User: The target is the Toprim domain of DNA primase DnaG from Caldivirga maquilingensis: DTVIIVEGRADVVNLIKHGYRNVIAIEGASGGIPKTVIELSRRKTTIAFTDGDRGGEMILRELLKVADIDYIARAPP

The starting binder is a nanobody: QVQLVESGGALVQPGGSLRLSCAASGFTSSFSFSRWYRQAPGKEREWVAGISDVGGYISYEDSVEGRFTISRDDARNTVYLQMNSLKPEDTAVYYCTKQVVSGDLRFIRSYWGQGTQVTVSS

This is the structural model for those sequences.
């Protein structure tokens, strides 16, 4: 089963509207990656979906350090 | 071409120790992460431990923390998993993996070794 990790709650709402169910927001990088997100990434196929700008890059780099990310999807800047 | 070769798997008694090695060849200087996974017969693959190339961040699955130690030797392009206080539930094929991220952060490639069998039994 697959989980999609996104930056914020607006991204969650948008993906749920398009039929995706396993979507989790990390709510910003400054507080660190939640332990629940890290644990989930290790059990499920995980897609990191972040913005294509510098903020999305920073979040993605932090996520990659601690979580088992299988795929990356980047939104255009 | 990146290749990963695990070694060190063996049959040991409970309470014993093993050191697994994962030798990488063809490795580029790309942004990468090394991890150990294991899979027991009839069970899903389970993440065990990981170490990043950048910053040396290390993490363990809860049931092995305190017993297993992941480390690396950059000069030999080798990642190790020292396994102490082995239990029957540690019996599995252990896989070394390396995830390499493209410079533009748009793609991940995952490489897997062939696996090495660890059996903990009296």
């Amino acid at each position: 089963d697959t989980v999609i990790i996104v930056e914020g709650r607006a991204d969650v709402v948008n993906l749920i509207k398009h039929g995706y169910r396993n979507v989790i927001a990390i709510e910003g990088a400054s507080g660190g990656i939640p332990k629940t997100v890290i644990e989930l990434s290790r059990r499920k196929t995980t897609i990191a979906f972040t913005d294509g700008d510098r903020g999305g890059e920073m979040i993605l780099r932090e996520l990659l350090k601690v979580a088992d990310i299988d795929y990356i999807a980047r939104a255009p800047p | 071409q990146v290749q990963l070769v695990e070694s060190g798997g063996a049959l040991v008694q409970p309470g014993g120790s093993l050191r697994l090695s994962c030798a990488a060849s063809g490795f580029t200087s790309s942004f990468s992460f090394s991890r150990w996974y294991r899979q027991a017969p009839g069970k899903e693959r389970e993440w065990v431990a990981g170490i990043s190339d950048v910053g040396g961040y290390i993490s363990y699955e809860d049931s092995v923390e305190g017993r297993f130690t992941i480390s690396r030797d950059d000069a030999r392009n080798t990642v190790y998993l020292q396994m102490n206080s082995l239990k029957p539930e540690d019996t599995a094929v252990y896989y070394c993996t390396k995830q390499v991220v493209s410079g533009d952060l748009r793609f991940i490639r995952s490489y897997w070794g062939q696996g090495t069998q660890v059996t903990v039994s009296s």

Where does it sit on the target?

Expert: It covers a target helix carrying E57, L60, R61, L64 and K65, the loop from A67 to D70, and the strand that follows. The binder's CDR1 meets the helix and loop, while CDR3 reaches across to the strand. Numbering is sequential along each chain, with no antibody scheme. All structures here are models, and the effects on binding are computed from them rather than measured.

User: Taking the start as the working design, does F107L weaken binding?

Expert: No, predicted binding looks unaffected, and the swap is not kept. Either side chain at this CDR3 position only grazes target I72. Elsewhere, binder R35 gains a salt bridge with target D68, binder F33 leaves target K65, and binder D62 moves away from the like charge of target E39, with no net benefit.

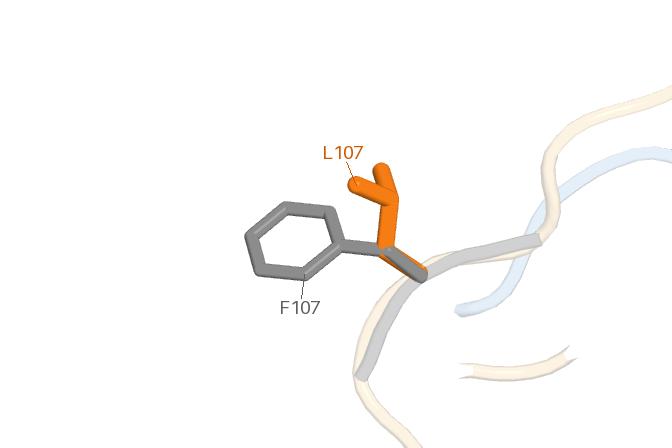
F107L is shown with the old side chain gray and the new one orange; target residues, blue in other close-ups, are too distant to be drawn. The close-ups each come from a single predicted structure, whose polar contacts are dashed; a bond that most other predictions lack is treated as absent in the text.

User: For the L105Q candidate, which way does binding move?

Expert: Downward: predicted binding deteriorates. In CDR3, L105 lies against target E57, L60 and R61, and its backbone hydrogen-bonds to target R74. The glutamine version cannot be placed reliably, but a polar amide probably suits this largely carbon surface poorly. Leucine stays.

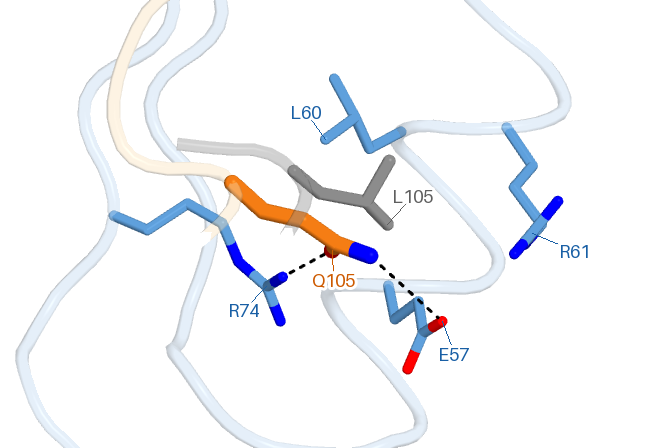
L105Q is shown with target E57, L60, R61 and R74.

User: Following F107M, how does the binder compare with the working design?

Expert: It is predicted to bind comparably, so F107 stays. Methionine also just brushes target I72, which suggests that this position contributes little to the interface.

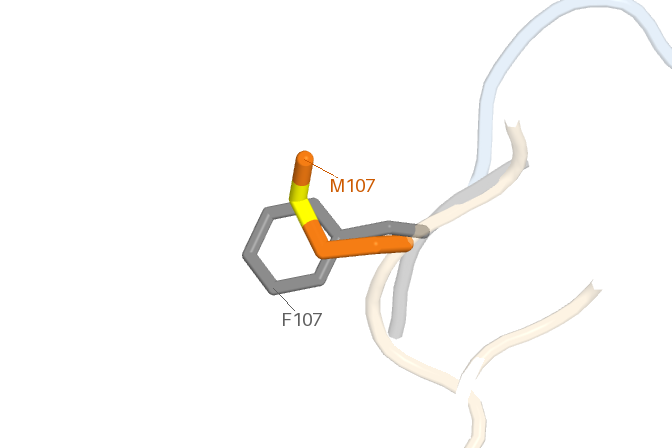
F107M is shown with no target residue near enough to draw.

User: Does I108F weaken binding?

Expert: Yes, it is predicted to. I108 in CDR3 rests on target I69 and I72, a hydrophobic match. No dependable pose emerges with phenylalanine. It is also hydrophobic, so its larger, flat ring may be the problem. Isoleucine stays.

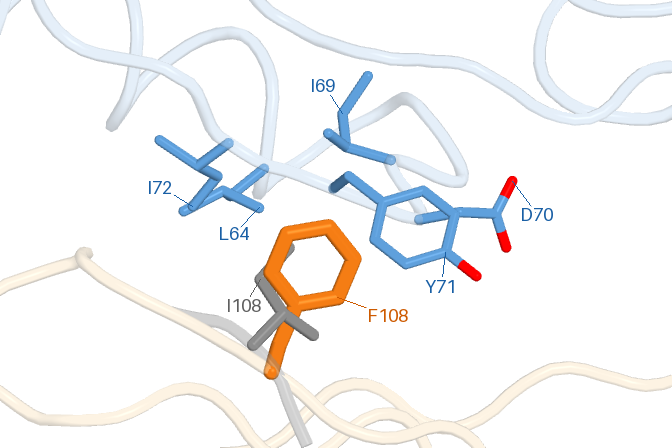
I108F is shown with target L64, I69, D70, Y71 and I72.

User: For F33V with S59Q, what is the direction of any change?

Expert: Upward: predicted binding improves, and this becomes the working design. In CDR1, F33 lies against target L64 and K65, whereas valine only skims L64. In CDR2, S59 hardly reaches target R42, while the longer glutamine settles against target V66. Binder R35 also gains a salt bridge to target D68, and binder D62 no longer sits near target E39. Because the swaps come together, neither can take the credit alone.

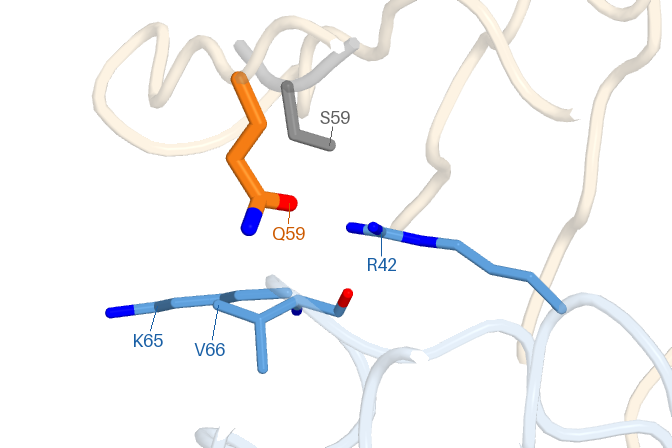
S59Q is shown with target R42, K65 and V66.

User: Following Q99K, how does the candidate compare?

Expert: It is predicted to bind far better than the working design, and replaces it. Q99 in CDR3 hydrogen-bonds to target D68 and the backbone of target I69. Lysine keeps that backbone bond, lies along the target loop and forms salt bridges with its D68 and D70. A positive charge meeting this acidic pair plausibly explains the gain. Binder Q59 also picks up a hydrogen bond to the backbone of target V66.

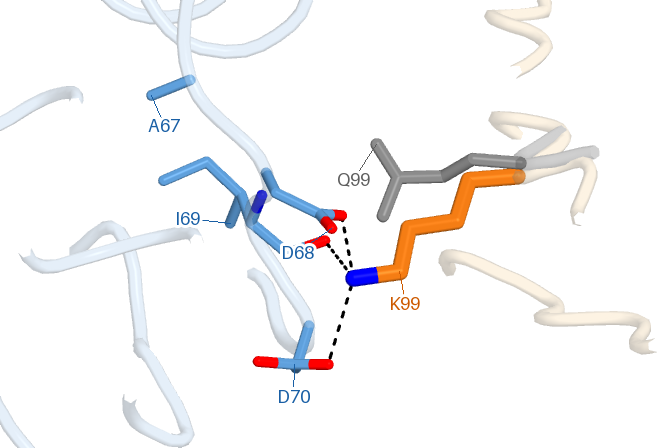
Q99K is shown with target A67, D68, I69 and D70.

User: Does K99R together with L105V weaken binding?

Expert: Yes, sharply in the prediction, so neither is kept. Arginine preserves the salt bridges and backbone bond but loses lysine's close fit along the target loop. Valine still touches target E57 and L60 and makes a backbone hydrogen bond to target R74, but falls short of R61. Binder Q59 loses its bond to target V66, and binder I108 its contact with target D70. Poorer packing at either swapped position could be responsible.

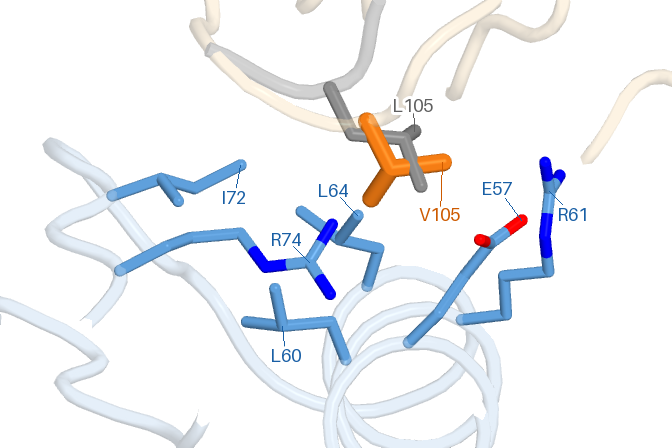
L105V is shown with target E57, L60, R61, L64, I72 and R74.

User: Which way does R35N move binding?

Expert: Steeply downward, by prediction. R35 in CDR1 lies against target D68, forms a salt bridge with it and hydrogen-bonds to the backbone of target A67. Asparagine manages only a hydrogen bond to D68, and binder I108 slips off target L64. A short, neutral side chain apparently cannot replace arginine's reach and charge, so R35 stays.

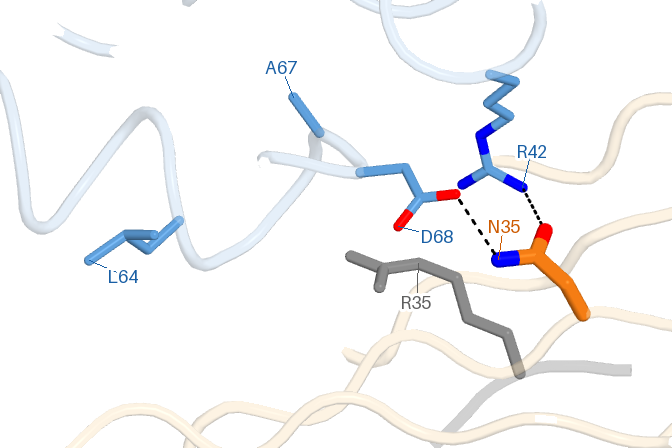
R35N is shown with target R42, L64, A67 and D68.

User: After Y57R and F107I, how does the binder compare with the working design?

Expert: Its predicted binding is comparable, and neither swap is carried forward. Y57 in CDR2 leans on target K65 and V66. Arginine keeps the V66 contact and trades K65 for a salt bridge with target E62, while isoleucine at binder position 107 still only grazes target I72. The new charge pair may simply offset the lost packing.

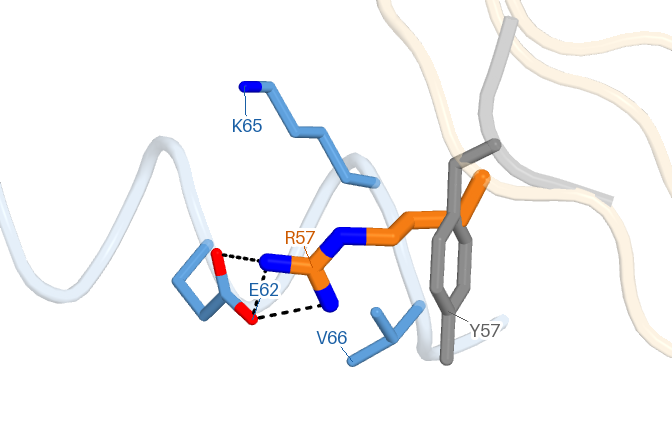
Y57R is shown with target E62, K65 and V66.

User: Does R35G weaken binding?

Expert: Yes, the predicted loss is large, and arginine stays. Glycine has no side chain, so the salt bridge to target D68 and the bond to target A67 vanish, with no lasting contact in their place.

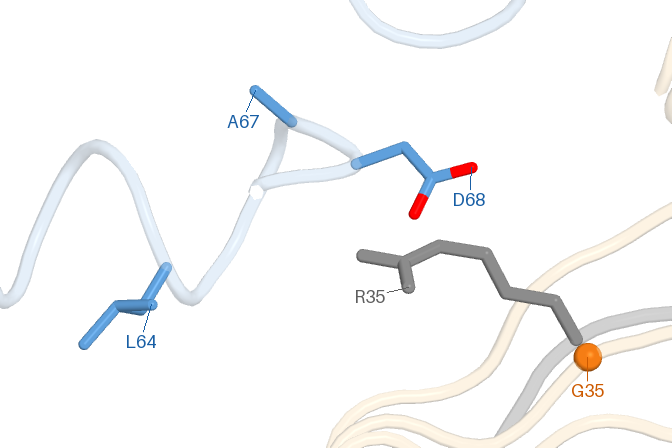
R35G is shown with target L64, A67 and D68.

User: For R35Q with R106M, in which direction does binding go?

Expert: Downward: predicted binding deteriorates greatly, and both swaps are dropped. The pose is too uncertain to read new contacts from. In the working design, R106 in CDR3 only brushes target I72, whereas binder R35 grips target A67 and D68. Losing R35 is the likelier cause, given the other swaps there, though R106M is not tested alone.

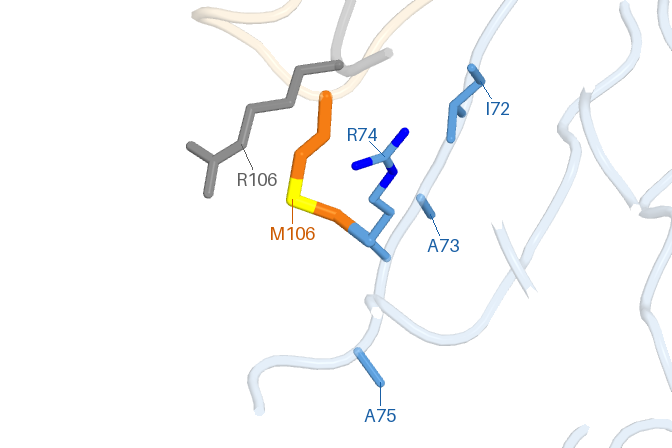
R106M is shown with target I72, A73, R74 and A75.

User: Following F31I and Q59S, how does the candidate compare?

Expert: It is expected to bind worse than the working design, which stands. F31 in CDR1 covers target L64 and K65, while isoleucine scarcely reaches target R61. Binder Q59 hydrogen-bonds to target R42 and the backbone of target V66, and serine does neither. Binder K99 also loses its packing against target D68. Both smaller side chains give up contacts, so their effects cannot be separated.

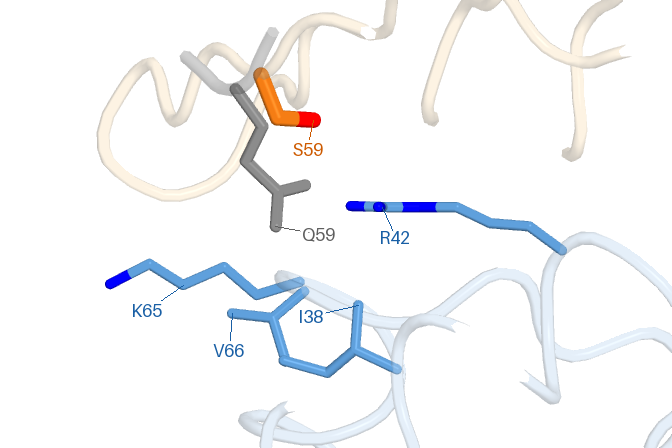
Q59S is shown with target I38, R42, K65 and V66.

User: Does R35Y weaken binding?

Expert: Yes, modelled binding is weaker, and R35 stays. Tyrosine rests against target D68 without the salt bridge or the bond to target A67. Binder F31 also loses target K65, and binder I108 loses target L64. The ring's remaining packing may be why it costs less than asparagine or glycine.

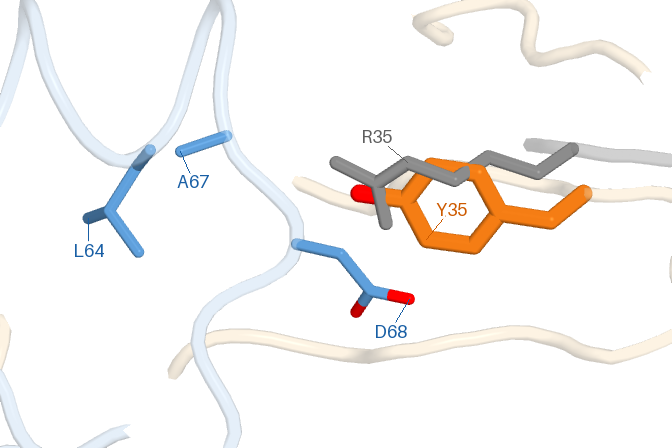
R35Y is shown with target L64, A67 and D68.

User: For Q59F, what is the direction of any change?

Expert: Downward, by a large predicted margin, so glutamine stays. Phenylalanine lies against target R42, but its ring cannot make glutamine's hydrogen bonds to that residue and the target V66 backbone. Binder V54 now meets target K65, while binder K99 and I108 lose packing on target I69 and L64, respectively. The ring may be disturbing the fit well beyond its own position.

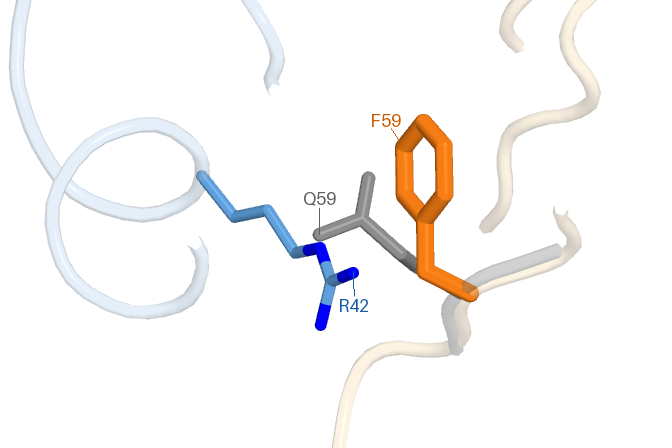
Q59F is shown with target R42, the old binder laid onto the new pose.

User: Following V33R, how does the binder compare?

Expert: It is predicted to bind far worse than the working design, so valine stays. Binder V33 lightly touches target L64 and K65, and the arginine candidate has no trustworthy pose to explain the loss. A long, positive side chain might crowd this spot or be repelled by K65.

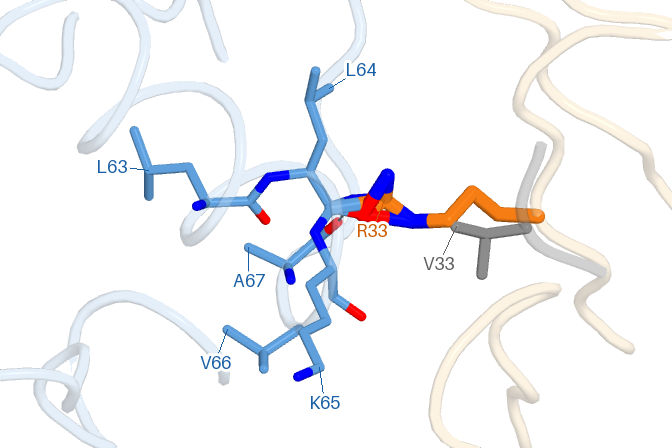
V33R is shown with target L63, L64, K65, V66 and A67.

User: Does G55D weaken binding?

Expert: No, it strengthens predicted binding and joins the working design. G55 in CDR2 has no persistent contact, whereas aspartate forms a salt bridge with target K65. Binder S52 also settles against K65 and binder F31 gains target R61, although binder Q59 loses its bond to target R42. The benefit probably comes from placing a complementary charge at an otherwise unused position.

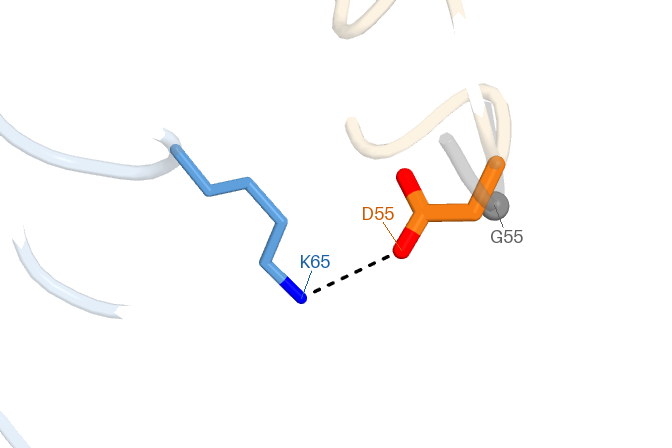
G55D is shown with target K65.

User: For D55W with K99N, which way does binding move?

Expert: Downward: predicted binding falls a long way, and neither swap is kept. No reliable pose is available. The swaps remove the charges that pair binder D55 with target K65 and binder K99 with target D68 and D70. That probably underlies the loss, though each swap's share is unknown.

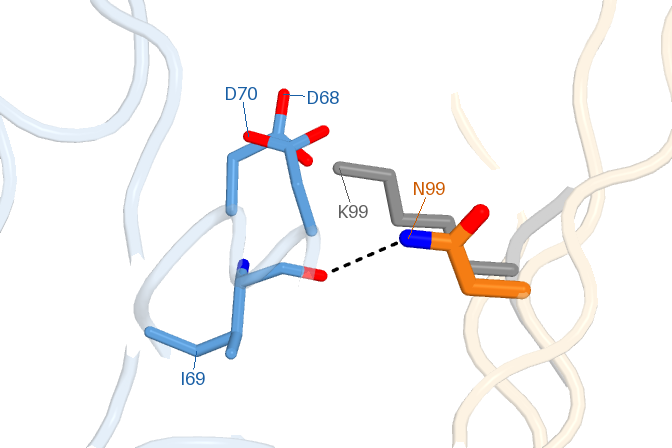
K99N is shown with target D68, I69 and D70.

User: Which candidate ranks highest overall?

Expert: The one carrying F33V, G55D, S59Q and Q99K: QVQLVESGGALVQPGGSLRLSCAASGFTSSFSVSRWYRQAPGKEREWVAGISDVDGYIQYEDSVEGRFTISRDDARNTVYLQMNSLKPEDTAVYYCTKKVVSGDLRFIRSYWGQGTQVTVSS

It is predicted to bind far better than the start, with moderate confidence in the modelled interface.

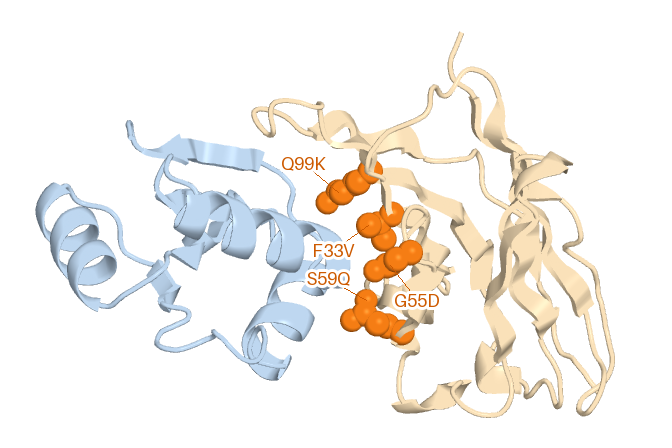
The whole final complex is shown with the target pale blue, the binder pale orange and the side chains that differ from the start as orange spheres.

User: What does this target want from a binder?

Expert: The predictions favor long, positive side chains facing its acidic loop. Binder R35 pairs with target D68, and binder K99 with target D68 and D70. Both also hydrogen-bond to the loop's backbone, while framework Y37 adds a bond to D68. In CDR2, they favor a negative charge at 55, opposite target K65, and glutamine at 59, within hydrogen-bonding reach of the target V66 backbone.

Around these polar contacts, they favor well-fitted hydrophobic side chains: binder L105 on target E57, L60 and R61, and binder I108 between target L64 and the stretch from I69 to I72. Binder F31 covers the helix in the top candidate, though its role is not isolated. Position 107 tolerates the hydrophobic alternatives tried, without gain.

The predictions argue against replacing R35 with a neutral residue, stripping the charges from 55 and 99 together, or combining K99R with L105V. They also disfavor glutamine at 105, arginine at 33, and phenylalanine at 59 or 108.